Tuning a nanobody against a DUF905 family protein

The target is a DUF905 family protein from Enterobacteriaceae.

Target sequence: MLPSDTFTRQDAERVVSAYDRVAIEDDLHTHFRLAIRDAEGQLIWRVWNFEPGAGQGLNHYLQRYGVKK

Starting nanobody, numbered sequentially rather than by an antibody scheme: EVQLAESGGGLVEPGGSLRLSCAASGRISGVALFGWGRQAPGKQRELVATILVDGIISYVDSVKGRFTISRDNAKNTVYLQMNSLKPEDTAVYYCNAYIKVPGRQGTDSWGQGTQVTVSS

All structures here are modeled, and every effect on binding is an estimate that has not been tested in the lab.

The first variant combines L52P and Y98P. The nanobody's L52, in CDR2, rests against target H31 and F50, while its Y98, in CDR3, lies against target W48 and E51 and hydrogen bonds to the latter. The pair is predicted to impair binding severely, so the starting design remains the parent. The model finds no reliable placement for this variant. Proline removes both side chains' reach and restricts the backbone, and either substitution could be responsible.

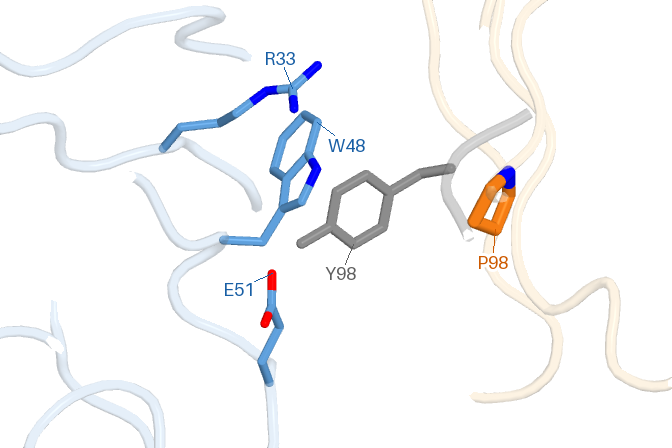
Y98P laid onto the parent's pose, with the old side chain in gray, the new one in orange and target R33, W48 and E51 in blue. Throughout, dashed lines are the polar contacts of just the one model drawn; only those that persist from model to model count as bonds in the text.

I56N changes a CDR2 isoleucine that leans on target H31. The substitution is predicted to improve binding, and this variant becomes the parent. The asparagine hydrogen bonds to H31, which suggests that a polar neighbor suits this side of the histidine better than a branched hydrocarbon does.

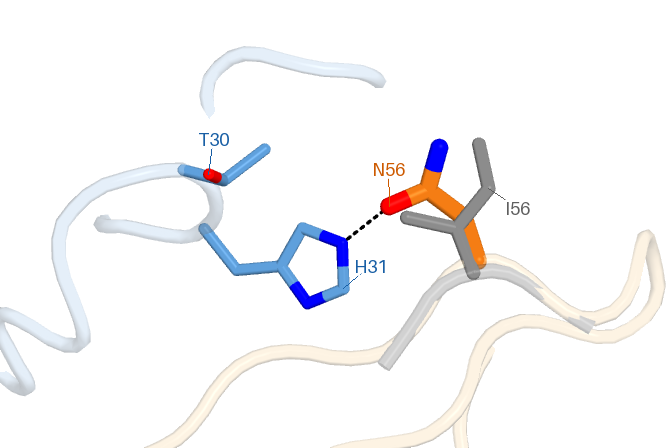
I56N beside target T30 and H31.

S58L replaces a nearby serine that sits against target L28 and H31. The variant ranks lower and is dropped. Leucine touches the same two residues, but the nanobody's T50 and N56 lose their hydrogen bonds to H31, and its V60 loses contact with L28. The larger side chain probably crowds its neighbors off the target.

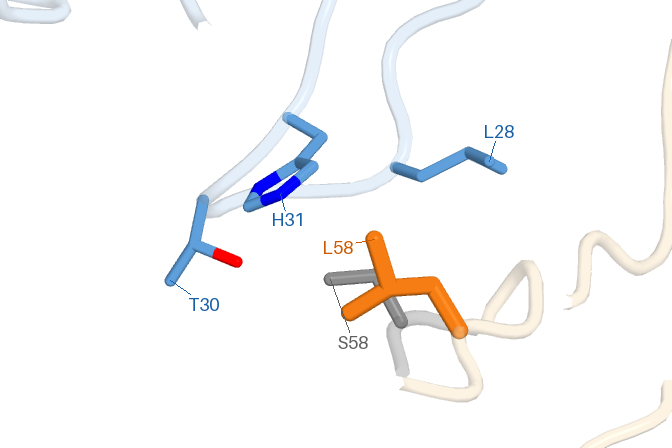
S58L with target L28, T30 and H31.

A32W and L52K come together. A32, in CDR1, only grazes target F50, while L52 contacts target H31 and F50. The combination is computed to be unfavorable. Tryptophan reaches target E51 and P52, lysine keeps the leucine's partners, and the nanobody's S58 gains a hydrogen bond to target T30, so the contacts do not explain the decline. One possibility is the cost of partly burying a charge against F50.

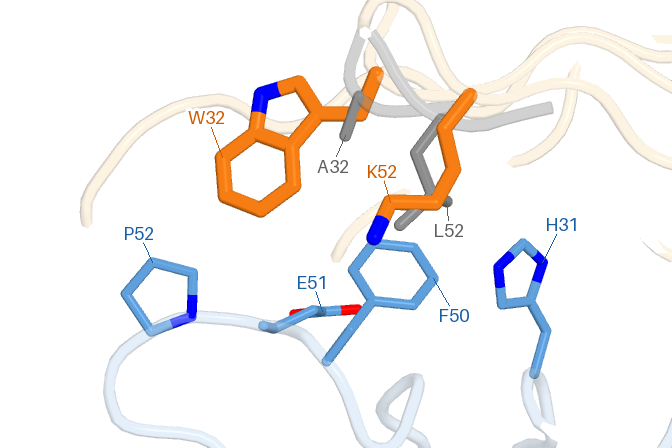
L52K and A32W with target H31, F50, E51 and P52.

The next variant carries T50I and D108L. In the parent, T50 touches target L28 and hydrogen bonds to target H31, and D108 in CDR3 forms salt bridges with target R33 and R46. By the model, this variant is far less likely to bind, and no dependable complex emerges. Isoleucine lacks the threonine's hydroxyl and leucine cannot balance the arginines' charge, so either loss could matter.

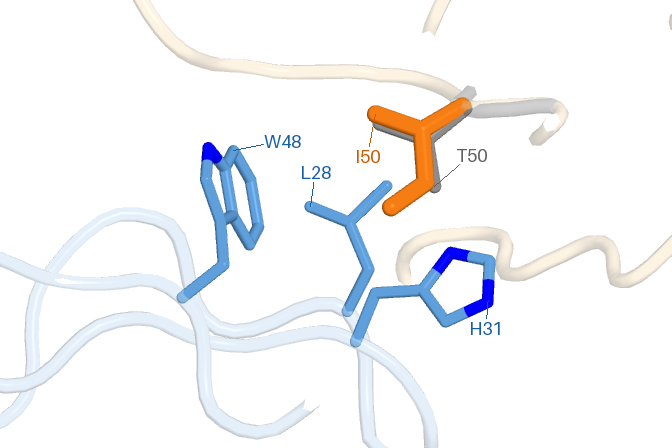
T50I laid onto the parent's pose, with target L28, H31 and W48.

A32L alone enlarges the alanine at the edge of target F50. Predicted binding is essentially unchanged, and the parent stays. Leucine makes fuller contact with F50, while the hydrogen bond from nanobody N56 to target H31 disappears. The two effects may cancel, or both may be minor.

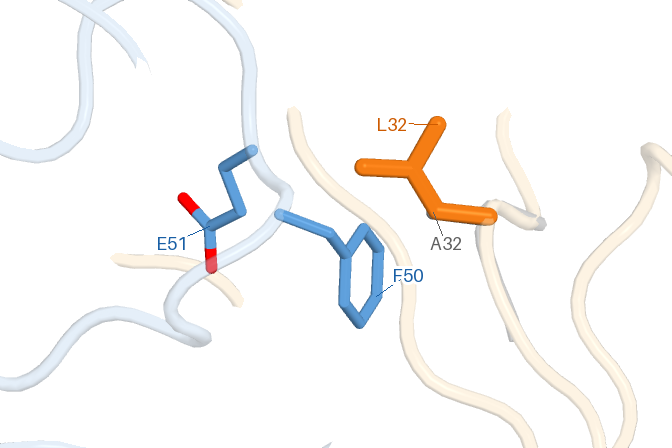
A32L near target F50 and E51.

I57Y is paired with Q105E. I57 only brushes target H31, whereas Q105 in CDR3 lies along target W45 and R46 and hydrogen bonds to the R46 backbone. The pair is predicted to destabilize the complex. Tyrosine stays at the fringe of target T30 and H31, and glutamate keeps only the W45 contact. Unlike glutamine, a charged glutamate cannot donate a hydrogen bond, which may explain the lost link to R46, though the tyrosine could share the blame.

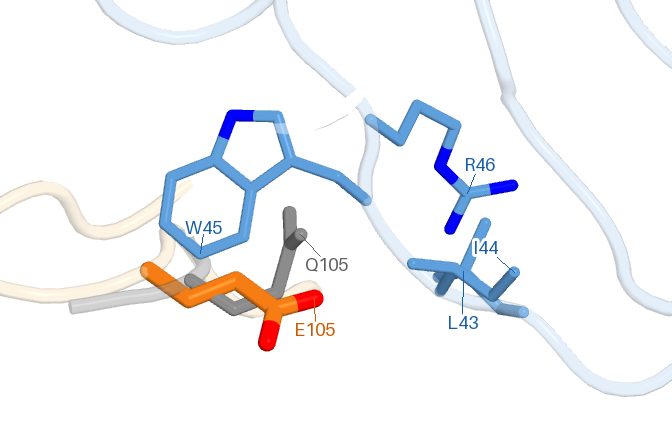
Q105E with target L43, I44, W45 and R46.

L52Y and D108Y put tyrosines in place of the leucine against target H31 and F50 and the aspartate paired with target R33 and R46. The variant ranks far lower, and the model cannot settle on how it would sit. Both variants that remove D108 have now fared badly, which hints that its charge matters, although each carries a second substitution.

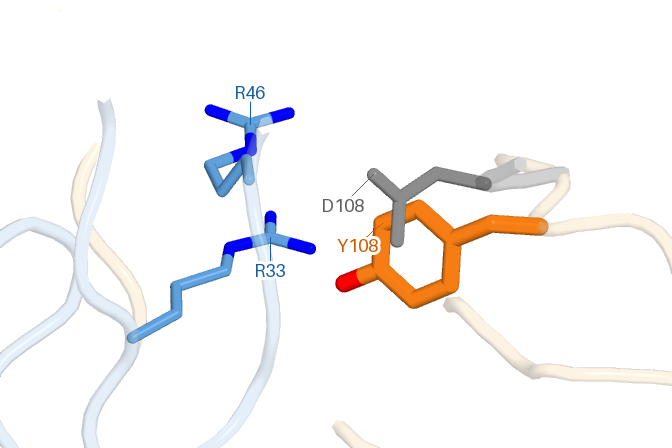
D108Y laid onto the parent's pose, with target R33 and R46.

Y59I and R104T alter two peripheral residues: Y59 skims target L28 and H29, and R104 skims target W45. Together they are predicted to impair binding. The new side chains remain marginal, near L28 and W45 respectively, and nanobody S58 gains a hydrogen bond to the backbone of target H31. These contacts offer no clear explanation.

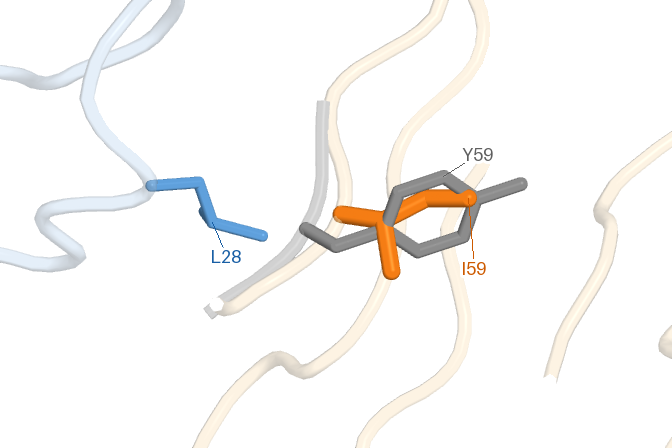
Y59I near target L28.

T50Y with Y59Q changes the threonine that meets target L28 and H31, along with the tyrosine at the margin of target L28 and H29. The result is computed to be strongly unfavorable, with no trustworthy binding geometry. An aromatic ring may be too large for the threonine's space, but the change at position 59 could also contribute.

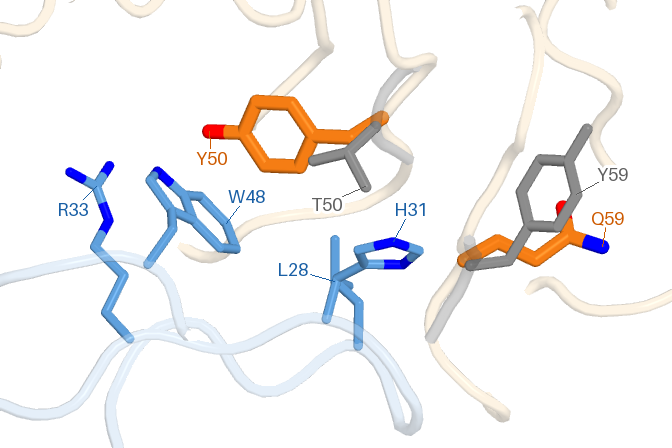
T50Y and Y59Q with target L28, H31, R33 and W48.

S58A and K100S shorten two side chains. S58 sits against target L28 and H31, and K100 in CDR3 forms a salt bridge with target E51. This variant is predicted to stabilize the complex and becomes the parent, keeping I56N as well. Alanine holds both of the old serine's contacts, and S100 hydrogen bonds to E51. Compact side chains may fit these spots more easily, though neither substitution is tested alone. The bond from nanobody N56 to target H31 is lost, so it appears dispensable.

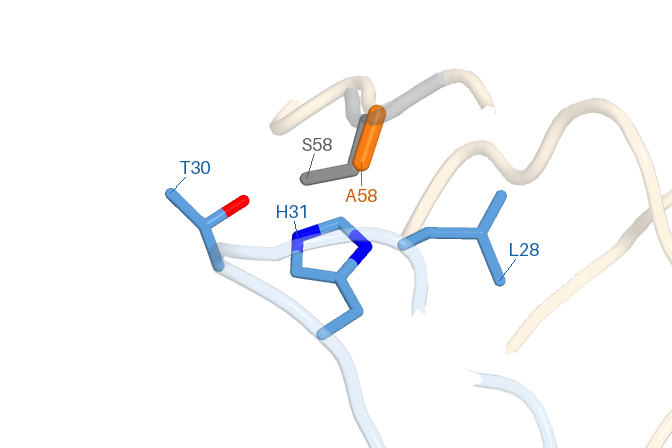
S58A with target L28, T30 and H31.

T50P replaces only the threonine, which still touches target L28 and hydrogen bonds to target H31. It is predicted to impair binding greatly. Proline keeps the L28 contact but loses the hydrogen bond. The missing hydroxyl is a likely cause, perhaps compounded by strain in the nanobody's backbone.

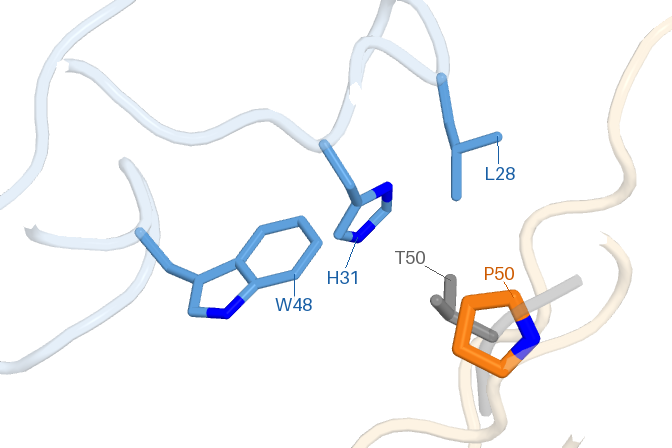
T50P with target L28, H31 and W48.

G103L and R104K change adjacent CDR3 residues that make only glancing contact with target W45. The variant ranks about level with the parent and is not carried forward. Both new side chains remain at the fringe of W45, probably too loosely engaged to make a difference.

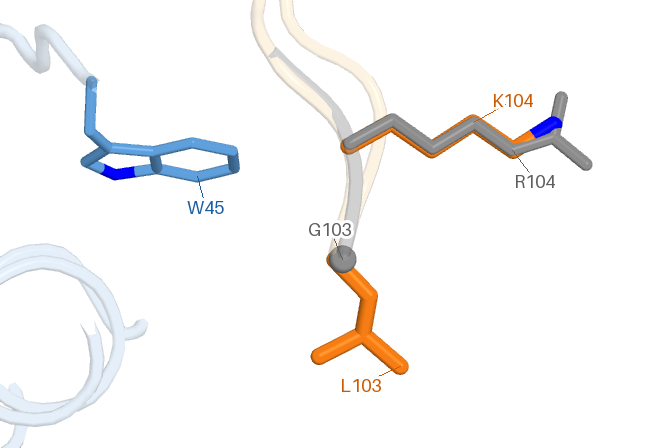
R104K and G103L near target W45.

N56E and I57T return to CDR2, where N56 now only brushes target H31 and I57 lightly touches target T30 and H31. The pair is computed to be favorable and gives a new parent. Glutamate settles against H31, while threonine stays peripheral. Renewed contact with the histidine through a polar side chain may help, as may a less greasy residue at the edge, but the two effects cannot be separated.

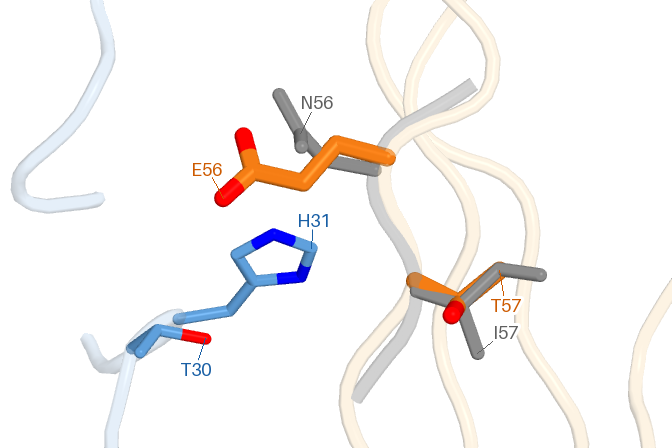
N56E and I57T with target T30 and H31.

L33P comes with Q105K. L33 in CDR1 nestles against target W48 and F50, and Q105 contacts target L43, W45 and R46, with its hydrogen bond to the R46 backbone. The model makes this variant much less likely to bind. Proline keeps F50 but loses W48. Lysine stays against L43 and W45 but leaves R46, bonding to the L43 backbone instead. Either the uncovered tryptophan or the shifted hydrogen bond could account for the drop.

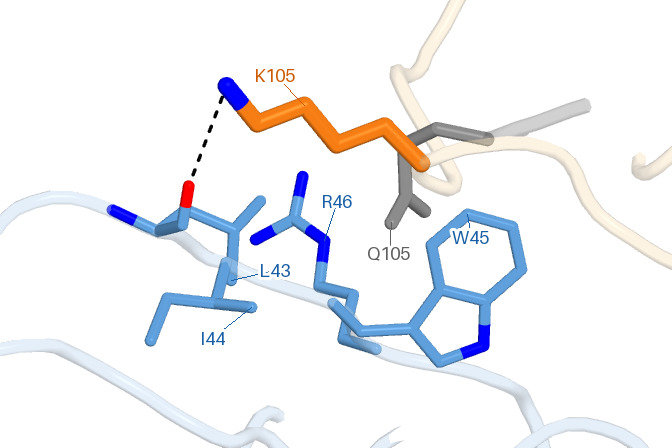
Q105K with target L43, I44, W45 and R46.

L33F and S100K swap the leucine on target W48 and F50 for an aromatic ring and restore lysine where serine hydrogen bonds to target E51. The combination is predicted to destabilize the complex greatly. Yet phenylalanine touches both rings, lysine regains its salt bridge, and nanobody D61 adds contact with target H29. The contacts alone do not account for this, though the rigid ring may fit less well than leucine and the lysine may undo part of an earlier gain.

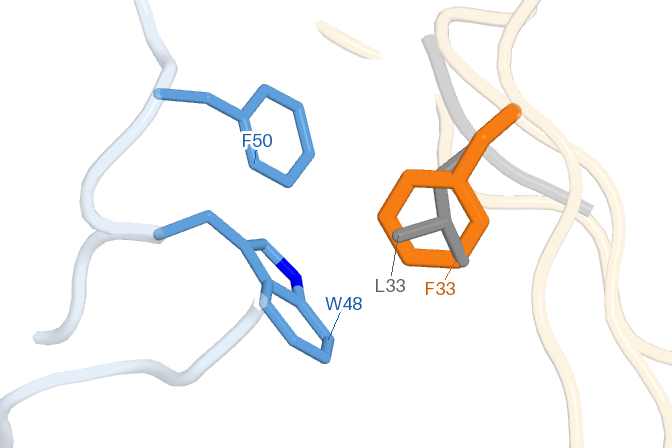
L33F against target W48 and F50.

L33H changes that same leucine on target W48 and F50 by itself. The variant ranks far lower. Histidine keeps only F50, and nanobody T50 loses its hydrogen bond to target H31, although nanobody D61 again gains contact with target H29. A polar ring seems a poor substitute for an aliphatic side chain on this aromatic patch.

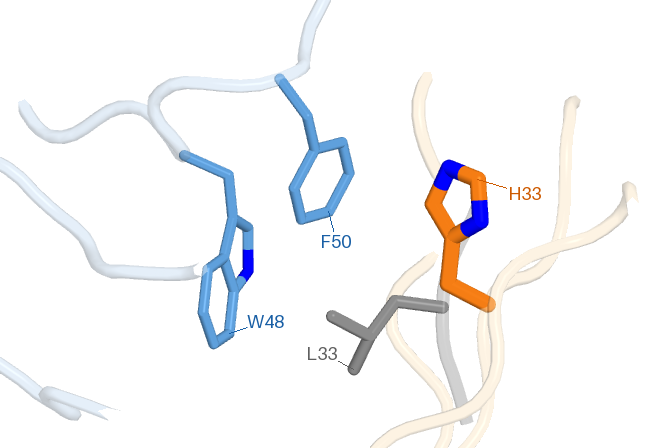
L33H against target W48 and F50.

The best design overall is the parent produced by N56E and I57T. It differs from the start by I56E, I57T, S58A and K100S, ranks far higher, and has a confidently predicted interface.

Final sequence: EVQLAESGGGLVEPGGSLRLSCAASGRISGVALFGWGRQAPGKQRELVATILVDGETAYVDSVKGRFTISRDNAKNTVYLQMNSLKPEDTAVYYCNAYISVPGRQGTDSWGQGTQVTVSS

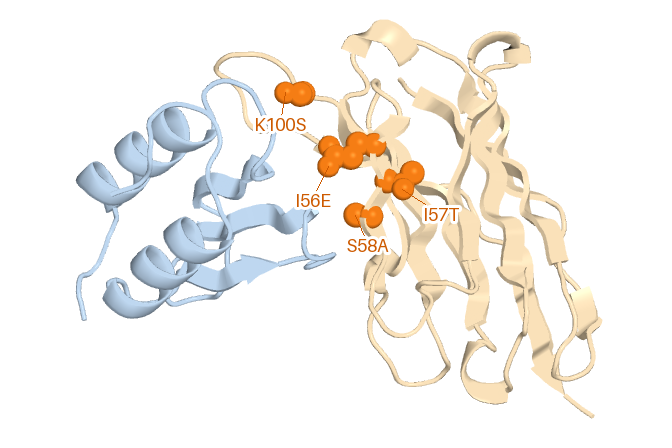
The final complex, with the target in pale blue, the nanobody in pale orange and the side chains that differ from the start as orange spheres.

The predictions favor a binder that covers the target's W48 and F50 with hydrophobic side chains. Leucine at binder position 33 has the clearest support, with binder L47, L52 and Y98 completing the cover. Next to this patch, target E51 takes hydrogen bonds from binder Y98 and S100, and a salt bridge there appears unnecessary.

Around target L28 and H31, the model prefers small residues close in and polar ones at the rim: a hydrogen-bonding threonine at binder position 50, alanine at 58, and glutamate and threonine at 56 and 57. The binder's framework adds V60 against target L28 and a hydrogen bond from D61 to target H29. In CDR3, the favored designs keep D108 paired with target R33 and R46, and Q105 bonded to the target's R46 backbone, although the evidence for both comes from double substitutions.

The predictions argue against prolines at contact positions, bulk at binder positions 50 and 58, rings at 33, and loss of the negative charge at 108. Extra contact from a larger residue at binder position 32 brings no predicted gain in the variants tried.